# Fitting a nanobody to a greasy, charged face of Lsr2

This site on the Lsr2 protein from Micromonosporaceae posed a problem of mixed chemistry. Its helices carried aliphatic and aromatic side chains among acids and bases, next to a proline-rich loop, so a binder had to cover nonpolar surface while accommodating charges of both signs. All structures and binding effects described here were computed, and none was measured.

Target sequence: MDSIDDILGDIPLPPYVTAEDVTFAIKAILVHAAEQWPDGPRCRNDRAPHPCRLHRWGRRILDQRGLTERQIHAMIAEQEAPRP

Starting nanobody (VHH): QVQLVESGGGLVQAGGSLRLSCAASGRTFRTVPMGWFRRAPGKEREFVATINWYNGKTFYTDSVKGRFTISRDHAKNTVSLQMNSLRPEDTAVYYCAAEAIVMTADSVSDLDYWGQGTRVTVSA

Numbering is sequential along each chain rather than by an antibody scheme. Every swap was made in the binder, and each variant was built on and compared with the reference, the best design up to that point.

## The proline-rich loop and neighboring helices

The first variant combined M34A in CDR1 with Y54F in CDR2. M34 had only grazed target L8, whereas Y54 lay along the target loop at P12, L13, P14 and P15. The pair came out behind the starting design in the prediction. It could not be placed reliably on the target, leaving no contacts to explain the loss.

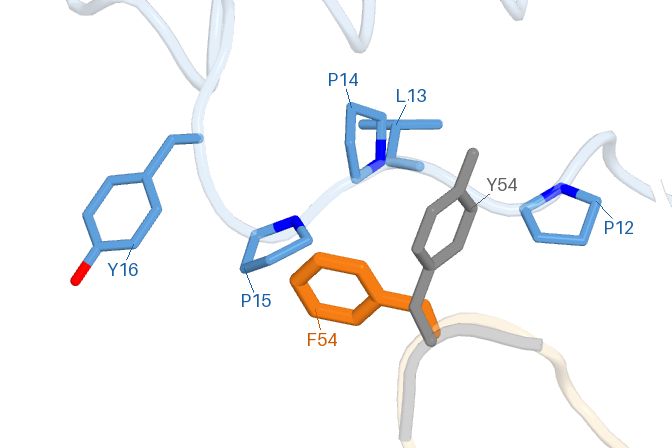
Y54F laid onto the earlier pose beside target P12 to Y16, with the old side chain gray, the new one orange and target residues blue. These views use one predicted model apiece and draw its polar contacts as dashes; the description keeps to bonds found in a majority of the models.

S109I and D110E changed neighbors in CDR3. S109 had brushed target L54, while D110 rested on that leucine and formed a salt bridge with target R53, close to the like charge of target D5. The prediction put this variant about level with the reference, and it was not kept. I109 still scarcely reached the target. E110 added packing on target I11 but preserved both the attraction and the repulsion, which may be why little changed.

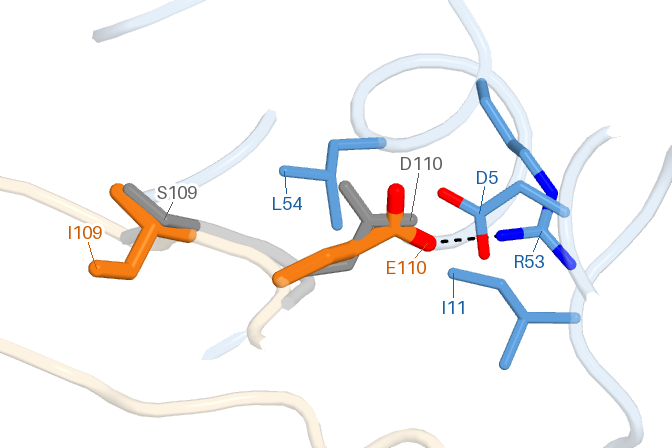
D110E and S109I with target D5, I11, R53 and L54.

D110W replaced the same aspartate, alongside F29I in CDR1, where the ring of F29 had sat against target E20, D21, F24 and W57. This variant fell behind in the prediction and gave no dependable pose. Either the loss of a broad ring at 29 or the bulk of tryptophan at 110 could have spoiled the fit.

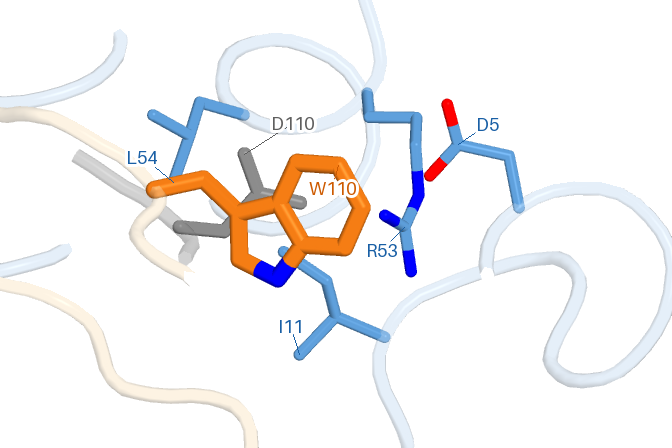
D110W with target D5, I11, R53 and L54.

F29N and Y54I exchanged two aromatic residues, one against target F24 and W57 and the other along the proline-rich loop. Together they came out behind in the prediction. The binding geometry was uncertain, but neither a small amide nor a branched aliphatic chain offers the flat face that these surfaces probably favored.

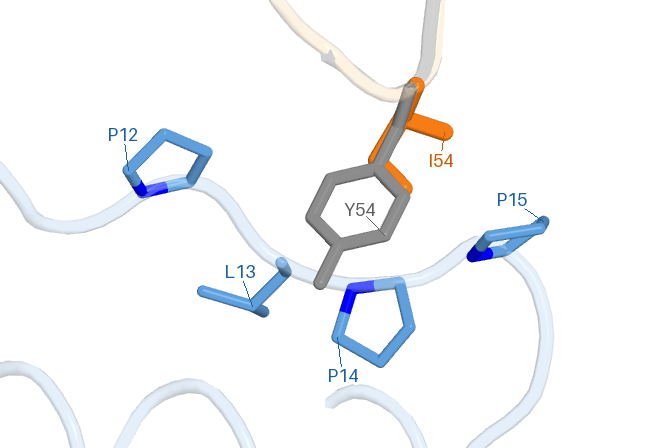
Y54I laid onto the earlier pose, with target P12, L13, P14 and P15.

R30S was paired with S109G. Binder R30 had packed against target P14 and D21 and formed a salt bridge with the latter, while S109 only skimmed target L54. The prediction placed the variant behind, with no trustworthy pose. Serine lacks arginine's reach and charge, a plausible cost, although glycine may also have loosened CDR3.

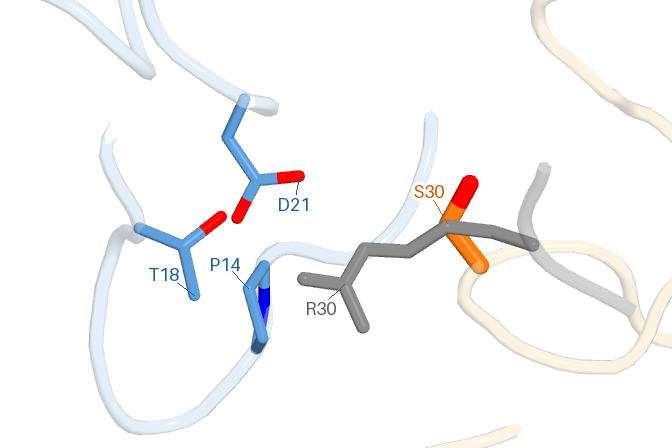
R30S with target P14, T18 and D21.

## The base and middle of CDR3

A97D and D112Y moved an acid across the base of CDR3. A97 had rested on target I4, and D112 had sat near the like-charged target D5. In the prediction this combination came out behind. Its contacts could not be established, but pressing a carboxylate against isoleucine would be expected to cost hydration without supplying a polar partner.

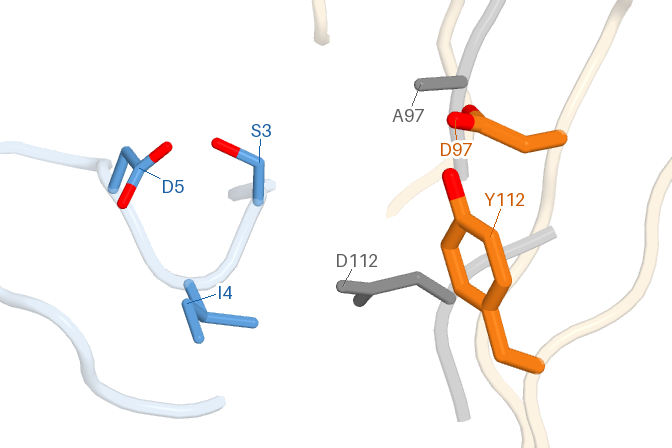
D112Y and A97D with target S3, I4 and D5.

M103V and D106S altered the middle of CDR3, where M103 had leaned on target F24 and K27 and D106 had just reached target V31. The variant came out ahead in the prediction and became the reference. V103 kept the packing on target F24, S106 lightly touched target K27 and V31, and binder T104 gained a backbone hydrogen bond to target K27. Smaller side chains may have let the loop settle against the helix, though neither swap was tested alone.

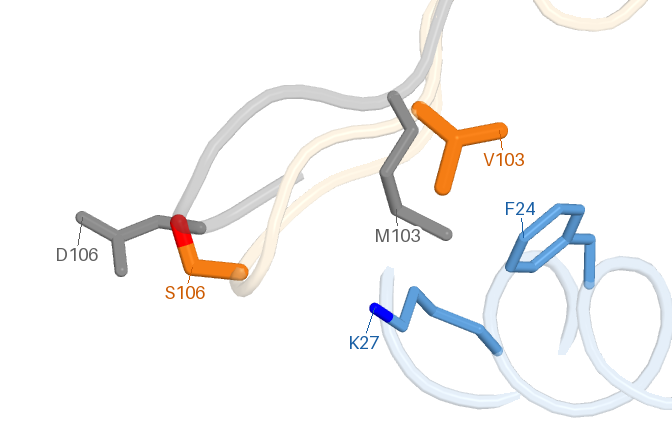
M103V and D106S with target F24 and K27.

## The loop and the patch around target D21 and F24

Y54F was next combined with S109Q. The tyrosine had covered target P12 through P15, and the serine had made glancing contact with target L54. This pair landed behind the new reference in the prediction. F54 held target L13, P14 and P15 but lost P12, while Q109 remained peripheral, suggesting that reduced coverage of the loop contributed.

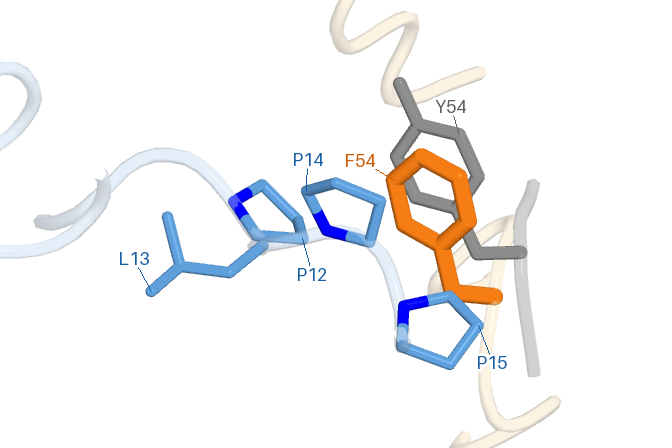
Y54F with target P12, L13, P14 and P15.

F29Q and R30T changed adjacent CDR1 residues. F29 had contacted target E20, D21, F24 and W57, and R30 had lain on target P14 while pairing with D21. The result was far behind in the prediction, and no convincing complex emerged. Giving up aromatic packing and a salt bridge together probably left CDR1 with little hold.

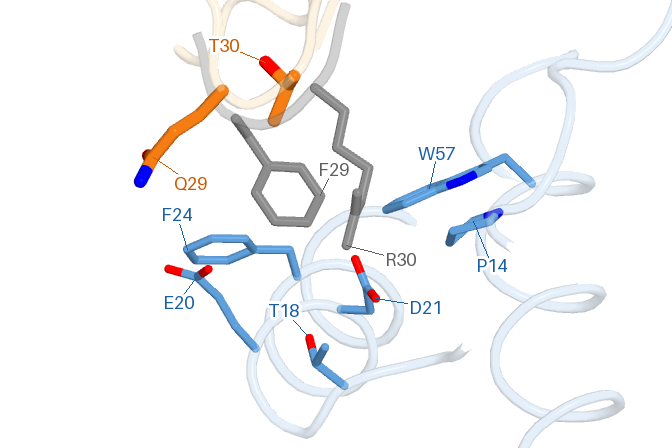
F29Q and R30T laid onto the earlier pose, with target P14, E20, D21, F24 and W57.

F29Y added a hydroxyl to that same ring, and D110T replaced the acid that lay on target L54 near R53 and D5. This variant came out far ahead in the prediction, and both swaps were carried forward. Y29 retained the ring's packing and added a hydrogen bond to target D21. T110 stayed on target L54, shedding both the salt bridge and the repulsion. The new hydrogen bond, less crowding of negative charge, or both could account for the gain.

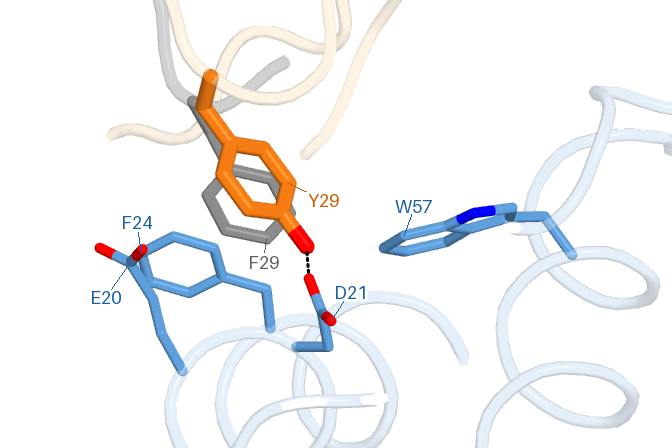
F29Y with target E20, D21, F24 and W57.

Y29F removed the hydroxyl bonded to target D21, while V103R replaced the valine on target F24. The prediction left this variant far behind, without a reliable pose. That was consistent with a useful hydroxyl, but did not isolate it, since arginine also brought positive charge to a position near target K27.

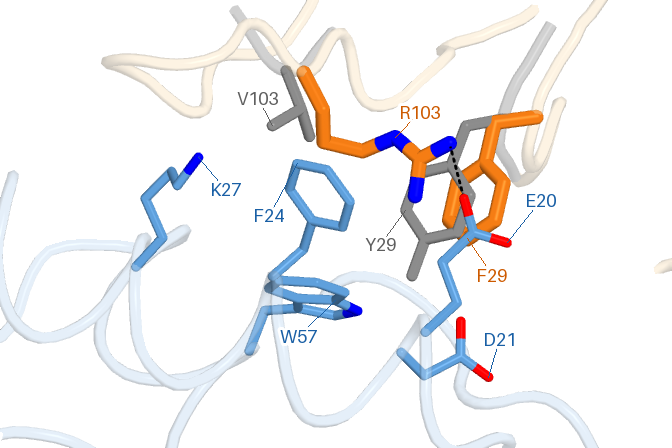
Y29F and V103R with target E20, D21, F24, K27 and W57.

## The surface around target I11, R53 and W57

I101K and V103L changed two nonpolar CDR3 contacts: I101 had touched target I11 and W57, and V103 had touched target F24. They came out far behind in the prediction. No pose was clear enough to interpret, but burying lysine's charge against nonpolar residues seemed the likelier problem, with leucine's different shape a possible addition.

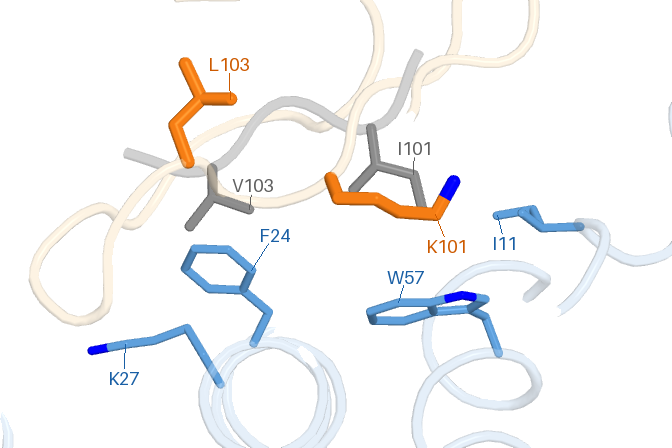
I101K and V103L with target I11, F24, K27 and W57.

N52M in CDR2 accompanied E99Y in CDR3. N52 had grazed target P12, and E99 had formed a salt bridge with target R53 despite lying near D5. The variant finished far behind in the prediction. M52 packed against target L8 and P12, and Y99 against target D5 and I11, but the salt bridge was gone. Binder R30 and Y54 also lost their packing on target P14 and P12, respectively. The added nonpolar contact apparently did not repay these losses.

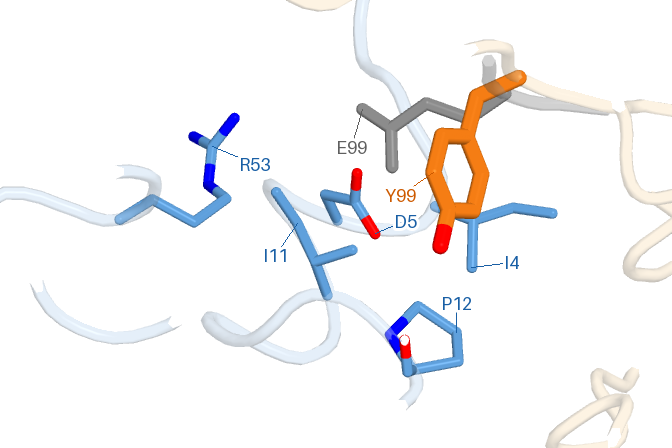
E99Y with target I4, D5, I11, P12 and R53.

## CDR contacts from target P12 to F24

Y29L and R30H replaced both partners of target D21: the hydrogen-bonding tyrosine, which also covered target F24 and W57, and the salt-bridging arginine. In the prediction, the pair fell far behind. L29 made no lasting contact, while H30 packed against target P14 and W57 and hydrogen-bonded to D21. Histidine seemed to recover only part of what the two original residues supplied.

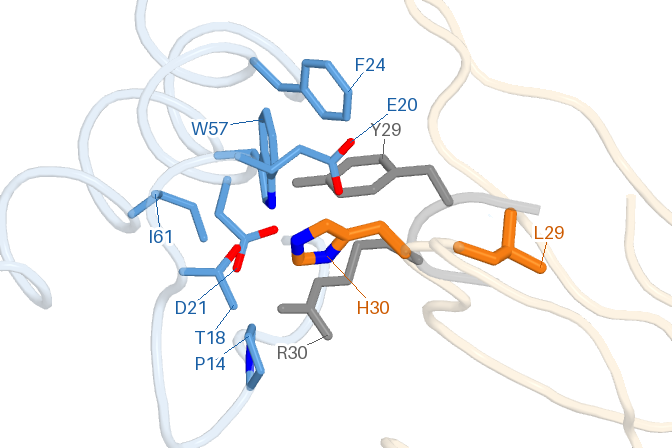
R30H and Y29L with target P14, E20, D21, F24 and W57.

Y54F was combined with V103P, at positions that had contacted the target's proline-rich loop and F24, respectively. This variant came out far behind in the prediction. Both new residues kept those partners, and binder E99 even lost its close approach to target D5, so the contacts did not explain the result. Proline's constraint on the CDR3 backbone was one possibility.

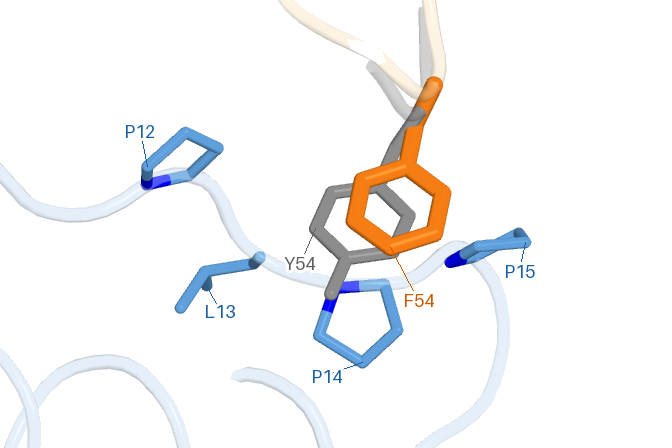
Y54F beside target P12, L13, P14 and P15.

R30M and V103Y replaced the arginine engaging target P14 and D21 and the valine on target F24. The prediction put the variant far behind, and its placement was unresolved. Methionine offers much of arginine's length but cannot form a salt bridge, and tyrosine may have been too large for position 103.

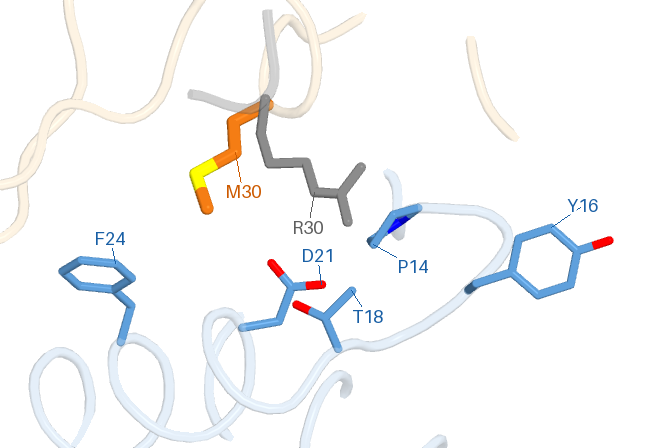
R30M with target P14, Y16, T18, D21 and F24.

## The target's N-terminal helix

M34A was paired with D112V. In the reference, M34 had no persistent target contact and D112 lay near the acid of target D5. The pair came out ahead in the prediction and became the new reference. A34 grazed target L8, and V112 lightly touched target I4 and L8. Binder E99 gained packing on target L8 as binder T50 lost it. With such light contacts from the new residues, relief of charge repulsion was a plausible reason, although the two swaps' effects could not be separated.

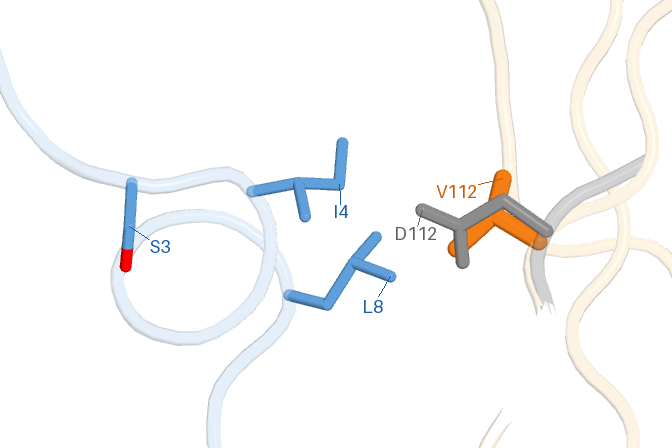
D112V with target S3, I4 and L8.

## The target helix bearing F24 and K27, and its neighbors

T104Q and V108N introduced amides into CDR3. T104 had made a backbone hydrogen bond to target K27, while V108 packed against target K27 and A28 and made a backbone hydrogen bond to target H32. The variant came out far behind in the prediction. Q104 merely brushed target V31, and N108 had no stable contact. Binder A105 lost its backbone bond to target K27 and binder T110 left target L54, while binder I101 and V103 picked up target L54 and K27, respectively. The loop appeared to have shifted at the expense of its hydrogen bonds.

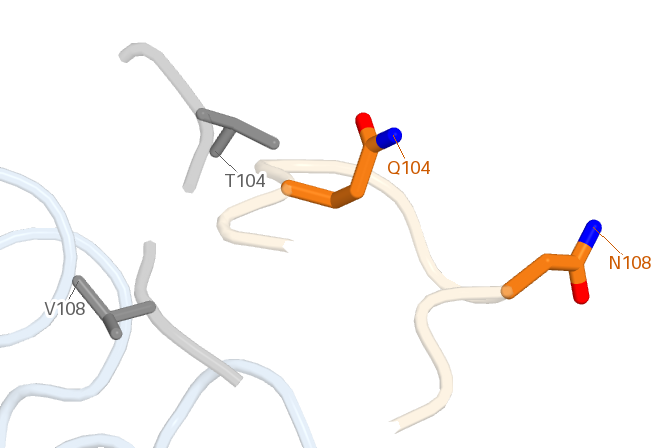
V108N and T104Q, with the old binder laid onto the new pose and no target residue near enough to draw.

Y29H and I101L exchanged residues for chemical relatives. Y29 had contacted target E20, D21, F24 and W57, and I101 had spanned target I11 and W57. The prediction placed this pair far behind. H29 kept the hydrogen bond to target D21 but packed only against E20 and F24, and L101 lost target I11. Binder T110 moved from target L54 to I11, and binder V112 settled on target I4. Ring size and side-chain branching probably both mattered to the fit.

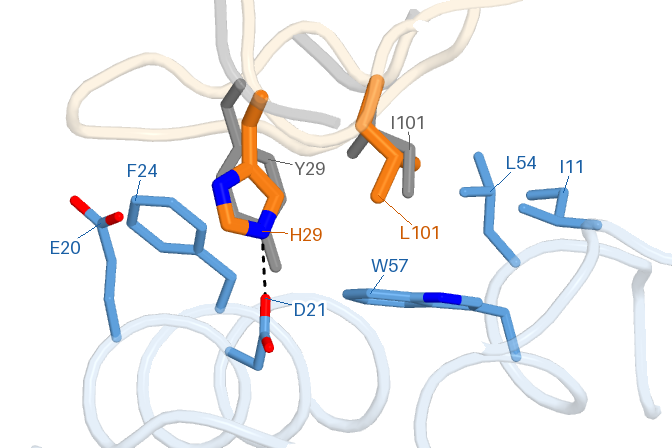
Y29H and I101L with target I11, E20, D21, F24, L54 and W57.

## The whole interface

The best design carried F29Y, M34A, M103V, D106S, D110T and D112V. It came out far ahead of the start in the prediction, with moderate confidence in the modelled interface.

Final sequence: QVQLVESGGGLVQAGGSLRLSCAASGRTYRTVPAGWFRRAPGKEREFVATINWYNGKTFYTDSVKGRFTISRDHAKNTVSLQMNSLRPEDTAVYYCAAEAIVVTASSVSTLVYWGQGTRVTVSA

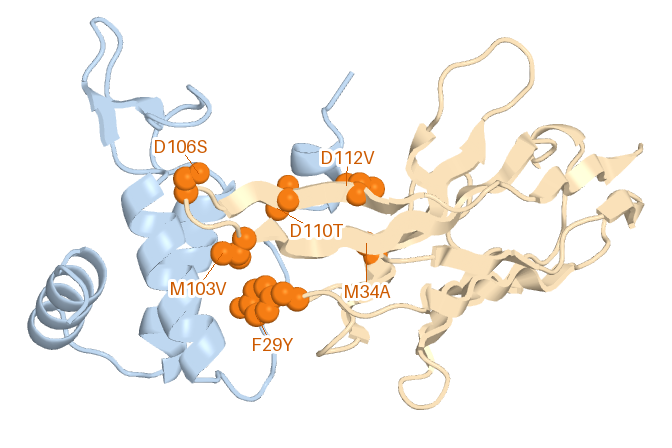
The final complex, with the target pale blue, the binder pale orange and side chains that differ from the start as orange spheres.

Because swaps came in pairs, the preferences at single positions remain inferences. In CDR1, the predictions favored tyrosine at 29, covering target F24 and W57 while hydrogen-bonding to D21, and arginine at 30 to pair with the same acid. In CDR2 they favored tyrosine at 54 along the target's prolines. Binder framework residues F37, F47 and W114, never varied, together covered target I4 and I7.

In CDR3, the predictions favored glutamate at 99 for target R53, isoleucine at 101 for target I11 and W57, and compact valines at 103 and 108 against target F24, K27 and A28. Backbone hydrogen bonds tied binder 104 and 105 to target K27 and binder 108 to target H32. Small neutral residues were preferred at 110 and 112, where acids had approached target D5.

The changes to avoid, by these predictions, were shrinking or removing the ring at binder position 29, replacing the tyrosine at 54, breaking the salt bridges at 30 and 99, and putting charged or polar side chains at the nonpolar contacts 97, 101, 103 and 108. Extra packing alone was not enough to bring a variant out ahead.